Target, a BrxA/BrxB family bacilliredoxin from Rhodohalobacter: MQFGFGVGPDTSWMRKELTDIGVEELKTPEDVDRAMKEYNNGTMLMAINSVCGCAAGNARPGLGIALENVEEKPDHLVTVFAGQDKEATARAREYFSEYPPSSPAFAFFVDGEIKAMIPRHRIEGRTKQEVAQDLEMVFEAFIKEKQQKD

Starting binder: SSEDEAELRRLLRFIRYYFIFSSNLDAAYGYYDDDDDDDYGGYYYYDYDYYDYFASYSPEGYAALRRQLDKMYDKAMRKLRRVLRRLRRRA

Backbone model:
């Protein structure tokens, strides 16, 4: 028996960076199913959180910038933490299974249907401002499209 | 206008397929990095058609395709920005 082994890194600050900007954590498969059911009328952004440096430097701050910049935000903001809350993450990915696993990433839903997923390669190696630009365009474009259909 | 709305829908369809295709391209070449590494050996999420299609591409072929896709994406995003600007002015 190894003492201290099995204690993972402290991820609380990585979670706080998202909850501080209004993102709801989904920690269990039941949380994911509840969110998909309750938020299936309107727009929802799911952040796939990660311990990766590009999540800290680019993904989480890029989301913050995008939310400050847009006139219309997604109706709901949620997150699952890849590598930490593994069952919740796996369950979430069943809702957008046409995409291979990627973290950090952003999945955008309209009326419960996946419309876009911004993968790690659009986050790593790019600035937080460039990540924000992709998010802003996704938010504005799909929200506008929905408004025209409604 | 109805022309702007139709162009918006076409651009969004392209952007959706860009994200699907480029993500599966990266996964097939092993550039895909995910914190849930146990999926790597099982490939529960990868699309078998994408894997078969890309398995024969050389590293040079992959790089050229990646560059071409990113160029098409950048072009589509510029068009999208212009369409959204026109639609805002009419609201």
């Amino acid at each position: 028996m190894q003492f201290g082994f099995g204690v993972g890194p402290d991820t609380s600050w990585m979670r706080k960076e998202l909850t501080d900007i209004g993102v709801e954590e989904l920690k269990t498969p039941e949380d994911v199913d509840r969110a998909m059911k309750e938020y299936n009328n309107g727009t929802m952004l799911m952040a796939i959180n990660s311990v990766c440096g590009c999540a800290a430097g680019n993904a989480r701050p890029g989301l913050g910038i995008a939310l400050e910049n847009v006139e219309e935000k997604p109706d709901h903001l949620v997150t699952v933490f890849a590598g930490q809350d593994k069952e919740a993450t796996a369950r979430a990915r069943e809702y957008f299974s046409e995409y291979p696993p990627s973290s950090p990433a952003f999945a955008f839903f309209v009326d419960g249907e996946i419309k876009a997923m911004i993968p790690r390669h659009r986050i790593e190696g790019r600035t937080k401002q460039e990540v924000a630009q992709d998010l802003e365009m996704v938010f504005e474009a799909f929200i506008k499209e929905k408004q025209q259909k409604d | 206008s109805s022309e702007d709305e139709a162009e918006l829908r076409r651009l969004l369809r392209f952007i959706r397929y860009y994200f699907i295709f480029s993500s599966n391209l990266d996964a097939a070449y092993g550039y895909y990095d995910d914190d849930d590494d146990d999926d790597y050996g099982g490939y529960y999420y990868y699309d078998y058609d994408y894997y078969d299609y890309f398995a024969s591409y050389s590293p040079e072929g992959y790089a050229a395709l990646r560059r071409q896709l990113d160029k098409m994406y950048d072009k589509a995003m510029r068009k999208l920005r212009r369409v959204l600007r026109r639609l805002r002015r009419r609201a």

All structures and binding effects here are computational predictions, not measurements.

## Trial 1

Computed against the baseline, initially the starting minibinder, arginine in place of Asp33 is negative for binding. This loop aspartate forms a salt bridge with the target's Arg120. Arginine gains a backbone hydrogen bond to target Ser103, but losing the charge pairing probably costs more.

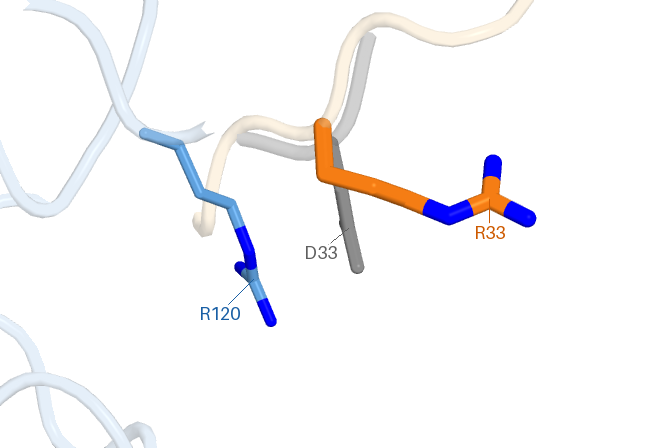
Arginine in place of Asp33 near Arg120, with the old side chain gray, the new one orange and target residues blue. The close-ups each come from a single predicted structure, whose polar contacts are dashed; a bond that most other predictions lack is treated as absent in the text.

## Trial 2

Isoleucine in place of Arg16 is predicted to be affinity-reducing. On the first helix, arginine pairs with the target's Glu98 and Glu113. Isoleucine rests against target Lys115 and Phe142, which apparently cannot replace those salt bridges.

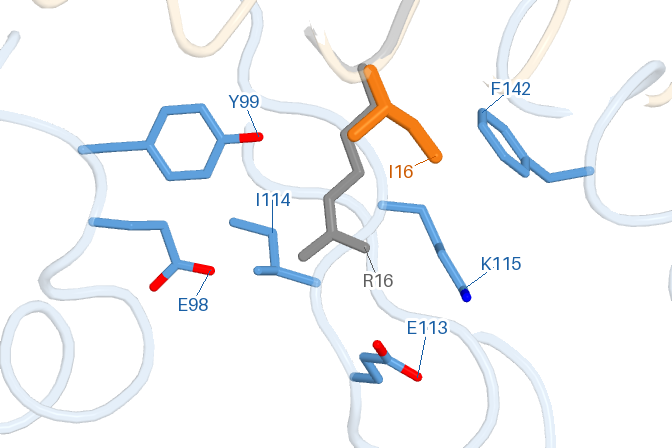
Isoleucine in place of Arg16, with target Glu98, Glu113, Lys115 and Phe142.

## Trial 3

With alanine in place of Asp36 and threonine in place of Leu84, predicted binding strength shrinks. Loop position 36 loses its hydrogen bond to the target's Gly83 backbone and its salt bridge to Arg93. On the third helix, leucine spans target Glu140, Ala141 and Lys144, while the shorter threonine reaches only Ala141. Either loss could be responsible.

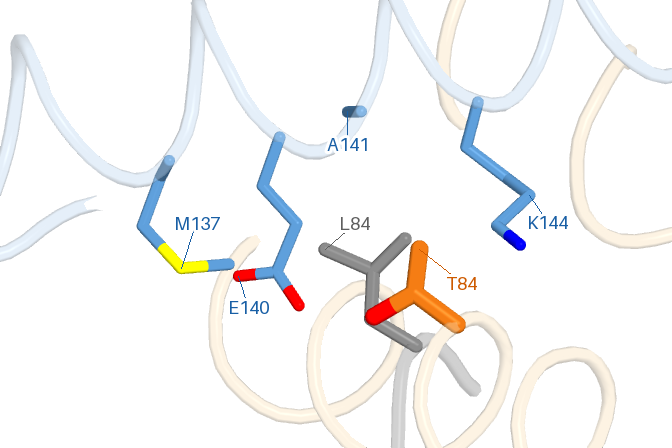
Threonine in place of Leu84, with target Glu140, Ala141 and Lys144.

## Trial 4

Modelled with the target, the variant with alanine in place of Asp33 and lysine in place of Arg66 seems a weaker binder. Lysine keeps arginine's hydrogen bond to target His121, while alanine drops the Arg120 salt bridge. That echoes trial 1, though neither mutation is isolated.

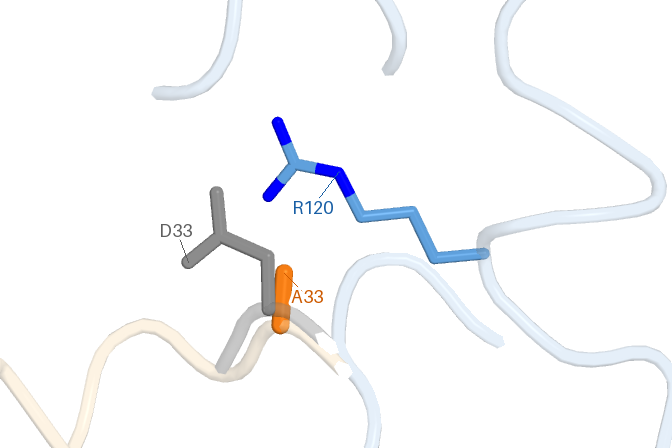
Alanine in place of Asp33, with target Arg120.

## Trial 5

Here is what tryptophan in place of Leu84 does: it sharply lowers predicted affinity. The binder no longer has a reliable placement. Leucine lies against the target helix at Ala141, where a double ring may not fit.

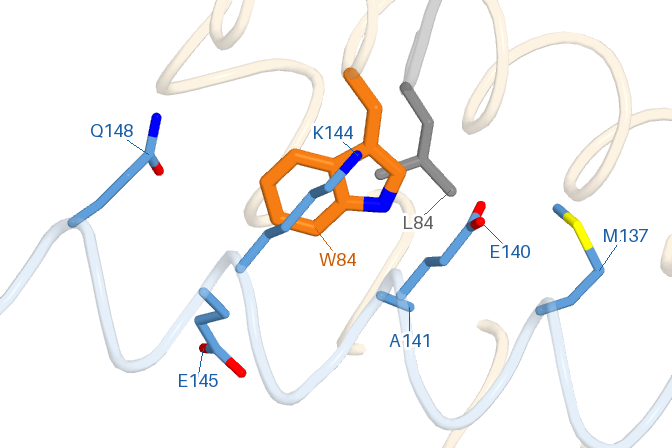
Tryptophan in place of Leu84, with target Met137, Glu140, Ala141 and Lys144.

## Trial 6

Phenylalanine in place of Leu12 computes as strongly negative for binding. Leucine, on the first helix, nestles against the target's Ala141, Phe142 and Glu145. With phenylalanine the docking becomes uncertain, suggesting too little room for a ring.

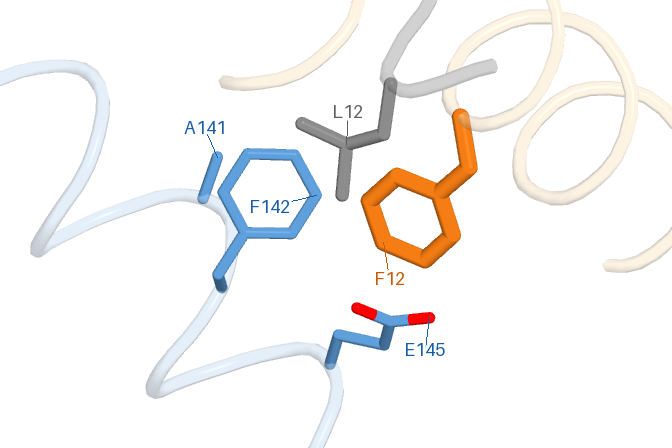
Phenylalanine in place of Leu12, with target Ala141, Phe142 and Glu145.

## Trial 7

Glutamine in place of Asn24, together with serine in place of Asp36, is predicted to be affinity-reducing. Glutamine trades a hydrogen bond to the target's Glu98 backbone for contact with Pro100. Serine keeps none of aspartate's contacts, and the binder's Asp34 also lets go of target Arg93 and Ser103, so the loop seems to loosen.

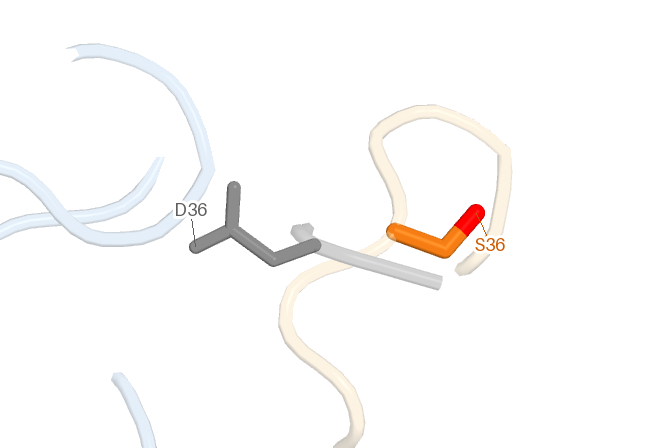
Serine in place of Asp36, with the old binder overlaid on the new pose and no target residue near enough to draw.

## Trial 8

For the variant with glutamate in place of Leu8 and alanine in place of Leu84, expected binding strength falls. Both leucines lean on the target's Lys144 and its neighbours. Glutamate only grazes target Phe142, alanine retains just Ala141, and the binder shifts, plausibly for want of hydrophobic support.

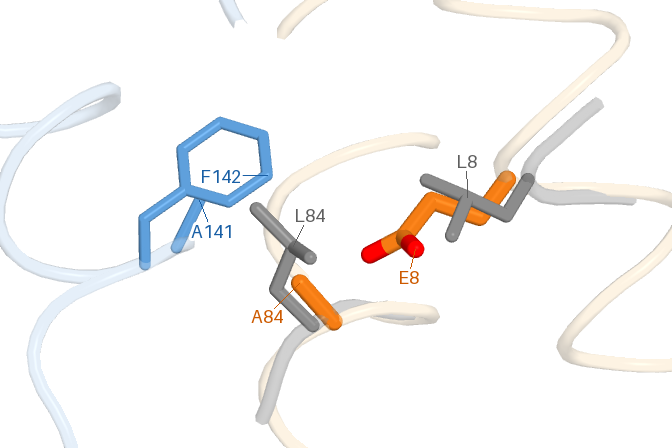
Glutamate in place of Leu8 and alanine in place of Leu84 near target Ala141 and Phe142, with the old binder overlaid on the new pose.

## Trial 9

With only glutamine in place of Asn24, the modelled binder appears weaker. This isolates part of trial 7: the longer amide again touches target Pro100 and misses the Glu98 backbone. Asparagine's length seems better suited to this end of the first helix.

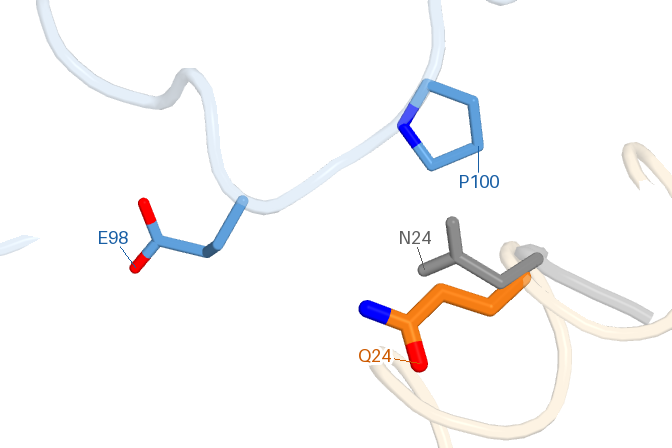
Glutamine in place of Asn24, with target Glu98 and Pro100.

## Trial 10

Tyrosine in place of Leu12, with valine in place of Ile20, greatly lowers predicted affinity. No dependable complex emerges. A ring at position 12 is the likely cause, given trial 6, but shortening the isoleucine that touches target Tyr99 may contribute.

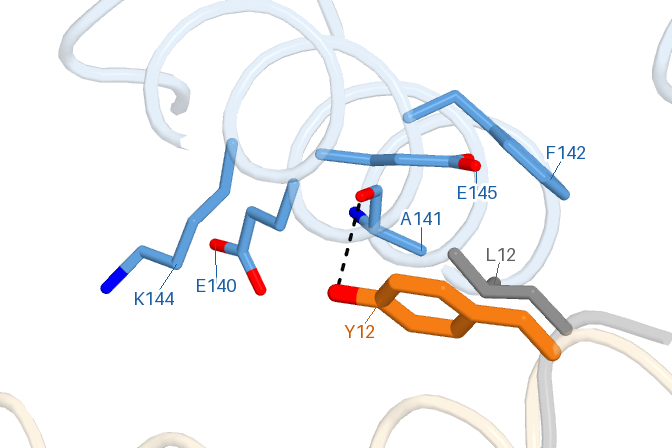
Tyrosine in place of Leu12, with target Ala141, Phe142 and Glu145.

## Trial 11

Computed against the baseline, lysine in place of Arg16 plus methionine in place of Tyr73 is negative for binding. Lysine keeps the charge but not the salt bridges. On the third helix, tyrosine lies against target Arg122 and hydrogen-bonds to Asp134, whereas methionine merely brushes Arg122. Both losses may matter.

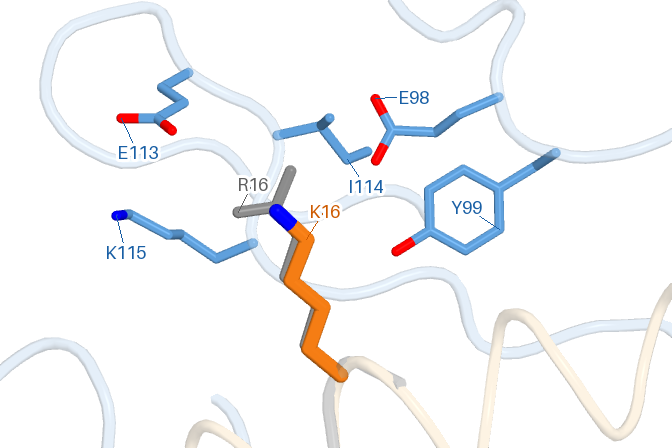
Lysine in place of Arg16, with target Glu98, Glu113 and Lys115.

## Trial 12

Aspartate in place of Glu5, together with phenylalanine in place of Leu8, is predicted to be affinity-enhancing. Aspartate turns a simple contact with the target's Gln148 into a hydrogen bond. Phenylalanine keeps leucine's contacts with target Lys144 and Glu145 and adds Ala141 and Gln148, so a ring seems to fit here. The binder's Arg16 also switches from Glu98 to Glu145. The mutations share the credit and both enter the baseline.

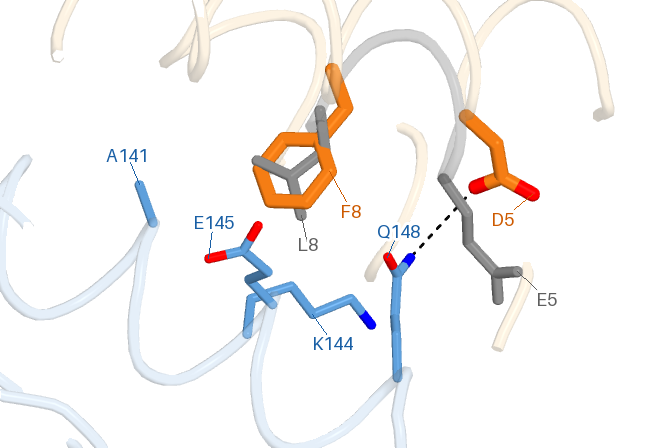
Phenylalanine in place of Leu8 and aspartate in place of Glu5, with target Ala141, Lys144, Glu145 and Gln148.

## Trial 13

With methionine in place of Arg66, predicted binding strength grows. This third-helix position gives up its hydrogen bond to the target's His121 but stays against the ring, and the binder's Asp70 gains a salt bridge to target Arg122. A neutral side chain may suit this arginine-rich patch better. Methionine joins the baseline.

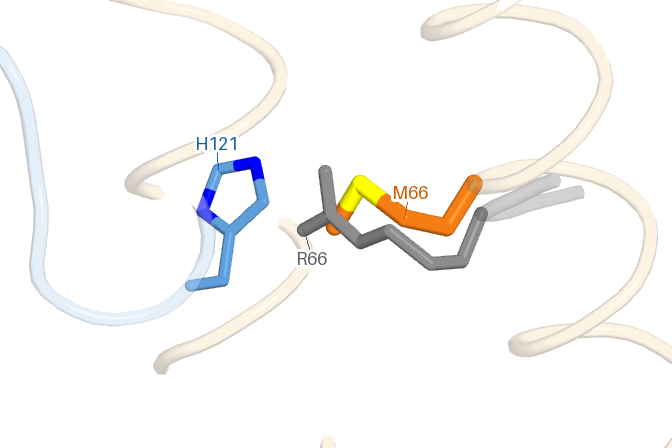
Methionine in place of Arg66, with target His121.

## Trial 14

Modelled in complex, the variant with lysine in place of Tyr32 and tyrosine in place of Leu87 seems a stronger binder. Loop residue Tyr32 touches the target's Arg120 in the baseline, while lysine has no lasting partner. Tyr87 keeps leucine's contact with target Lys144 and adds a hydrogen bond to Gln148. The binder's Asp36 exchanges Arg93 for hydrogen bonds to target Ser50 and Ser103. Either change could explain the gain, and both mutations are kept.

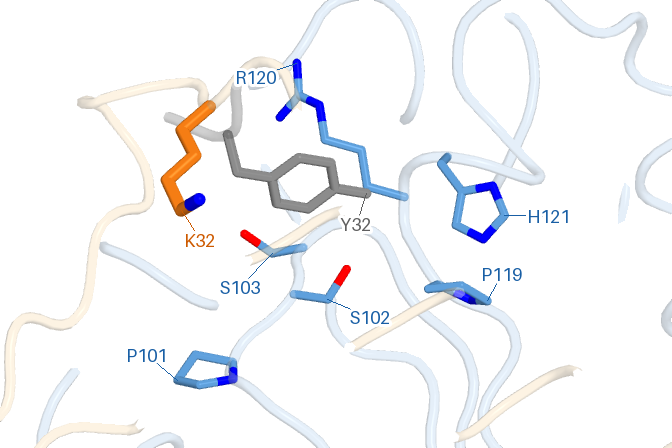
Lysine in place of Tyr32, with target Pro101, Ser103, Pro119 and Arg120.

## Trial 15

Alanine in place of Tyr40, with glycine in place of Tyr45, leaves predicted affinity about unchanged. Loop position 40 has no steady partner either way, and Tyr45's contact with target Pro100 appears dispensable. The baseline stays.

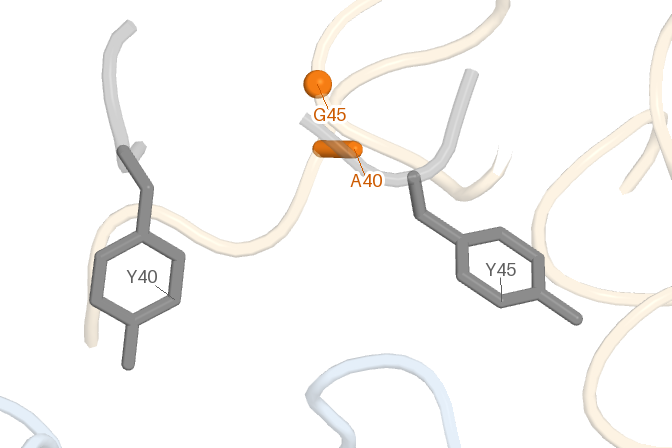
Alanine in place of Tyr40 and glycine in place of Tyr45, with the old binder overlaid on the new pose and no target residue near enough to draw.

## Trial 16

Arginine in place of Ile20 plus alanine in place of Arg90 computes as roughly flat for binding. Arg20 keeps the contact with target Tyr99 and adds a salt bridge to Glu98, while position 90 stays out of the interface. The contacts do not explain why the new bridge brings no gain. Neither mutation is kept.

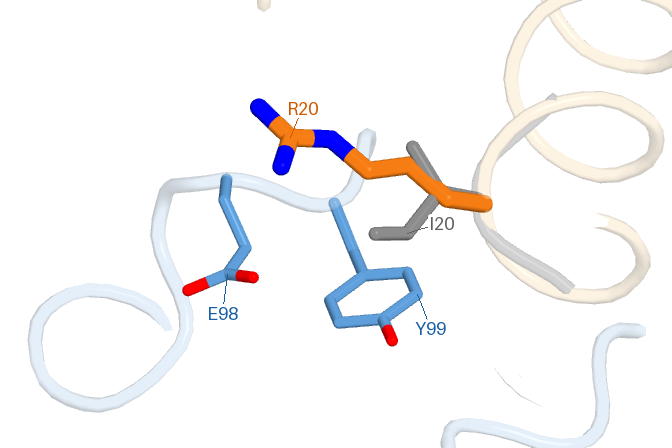
Arginine in place of Ile20, with target Glu98 and Tyr99.

## What the target wants

The best design, from trial 14, carries Asp5, Phe8, Lys32, Met66 and Tyr87 and is predicted to bind far better than the start: SSEDDAEFRRLLRFIRYYFIFSSNLDAAYGYKDDDDDDDYGGYYYYDYDYYDYFASYSPEGYAALMRQLDKMYDKAMRKLRRVLRRYRRRA

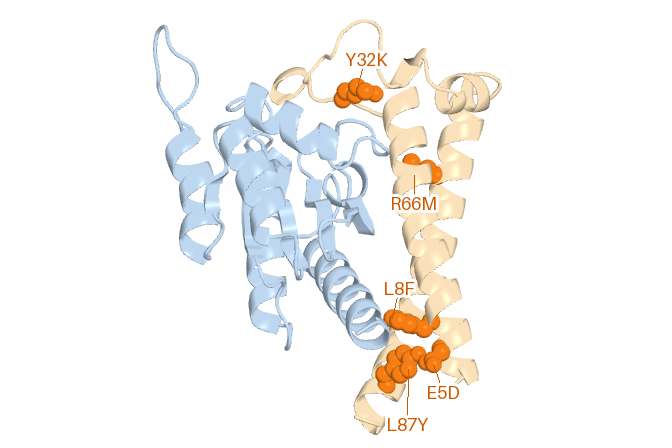
The final complex, with the target pale blue, the binder pale orange and the changed side chains as orange spheres.

Along the target helix from Met137 to Gln148, the predictions favor leucines at binder positions 12 and 84, with aromatics at 8 and 87 and hydrogen bonds to Gln148 from Asp5 and Tyr87. The binder's Phe19, never varied, covers target Ala116 to Pro119.

Near the target's Arg120, His121 and Arg122, they favor neutral Met66 and acidic partners such as Asp33 and Asp70, although Asp33's salt bridge is absent from the final model. Arg16 and Asn24 are worth keeping, as probably are Asp36 and Tyr73, which were changed only alongside other mutations.

The predictions argue most strongly against rings at 12 and tryptophan at 84. Smaller side chains at 84 also look unfavorable, though they were never tried alone.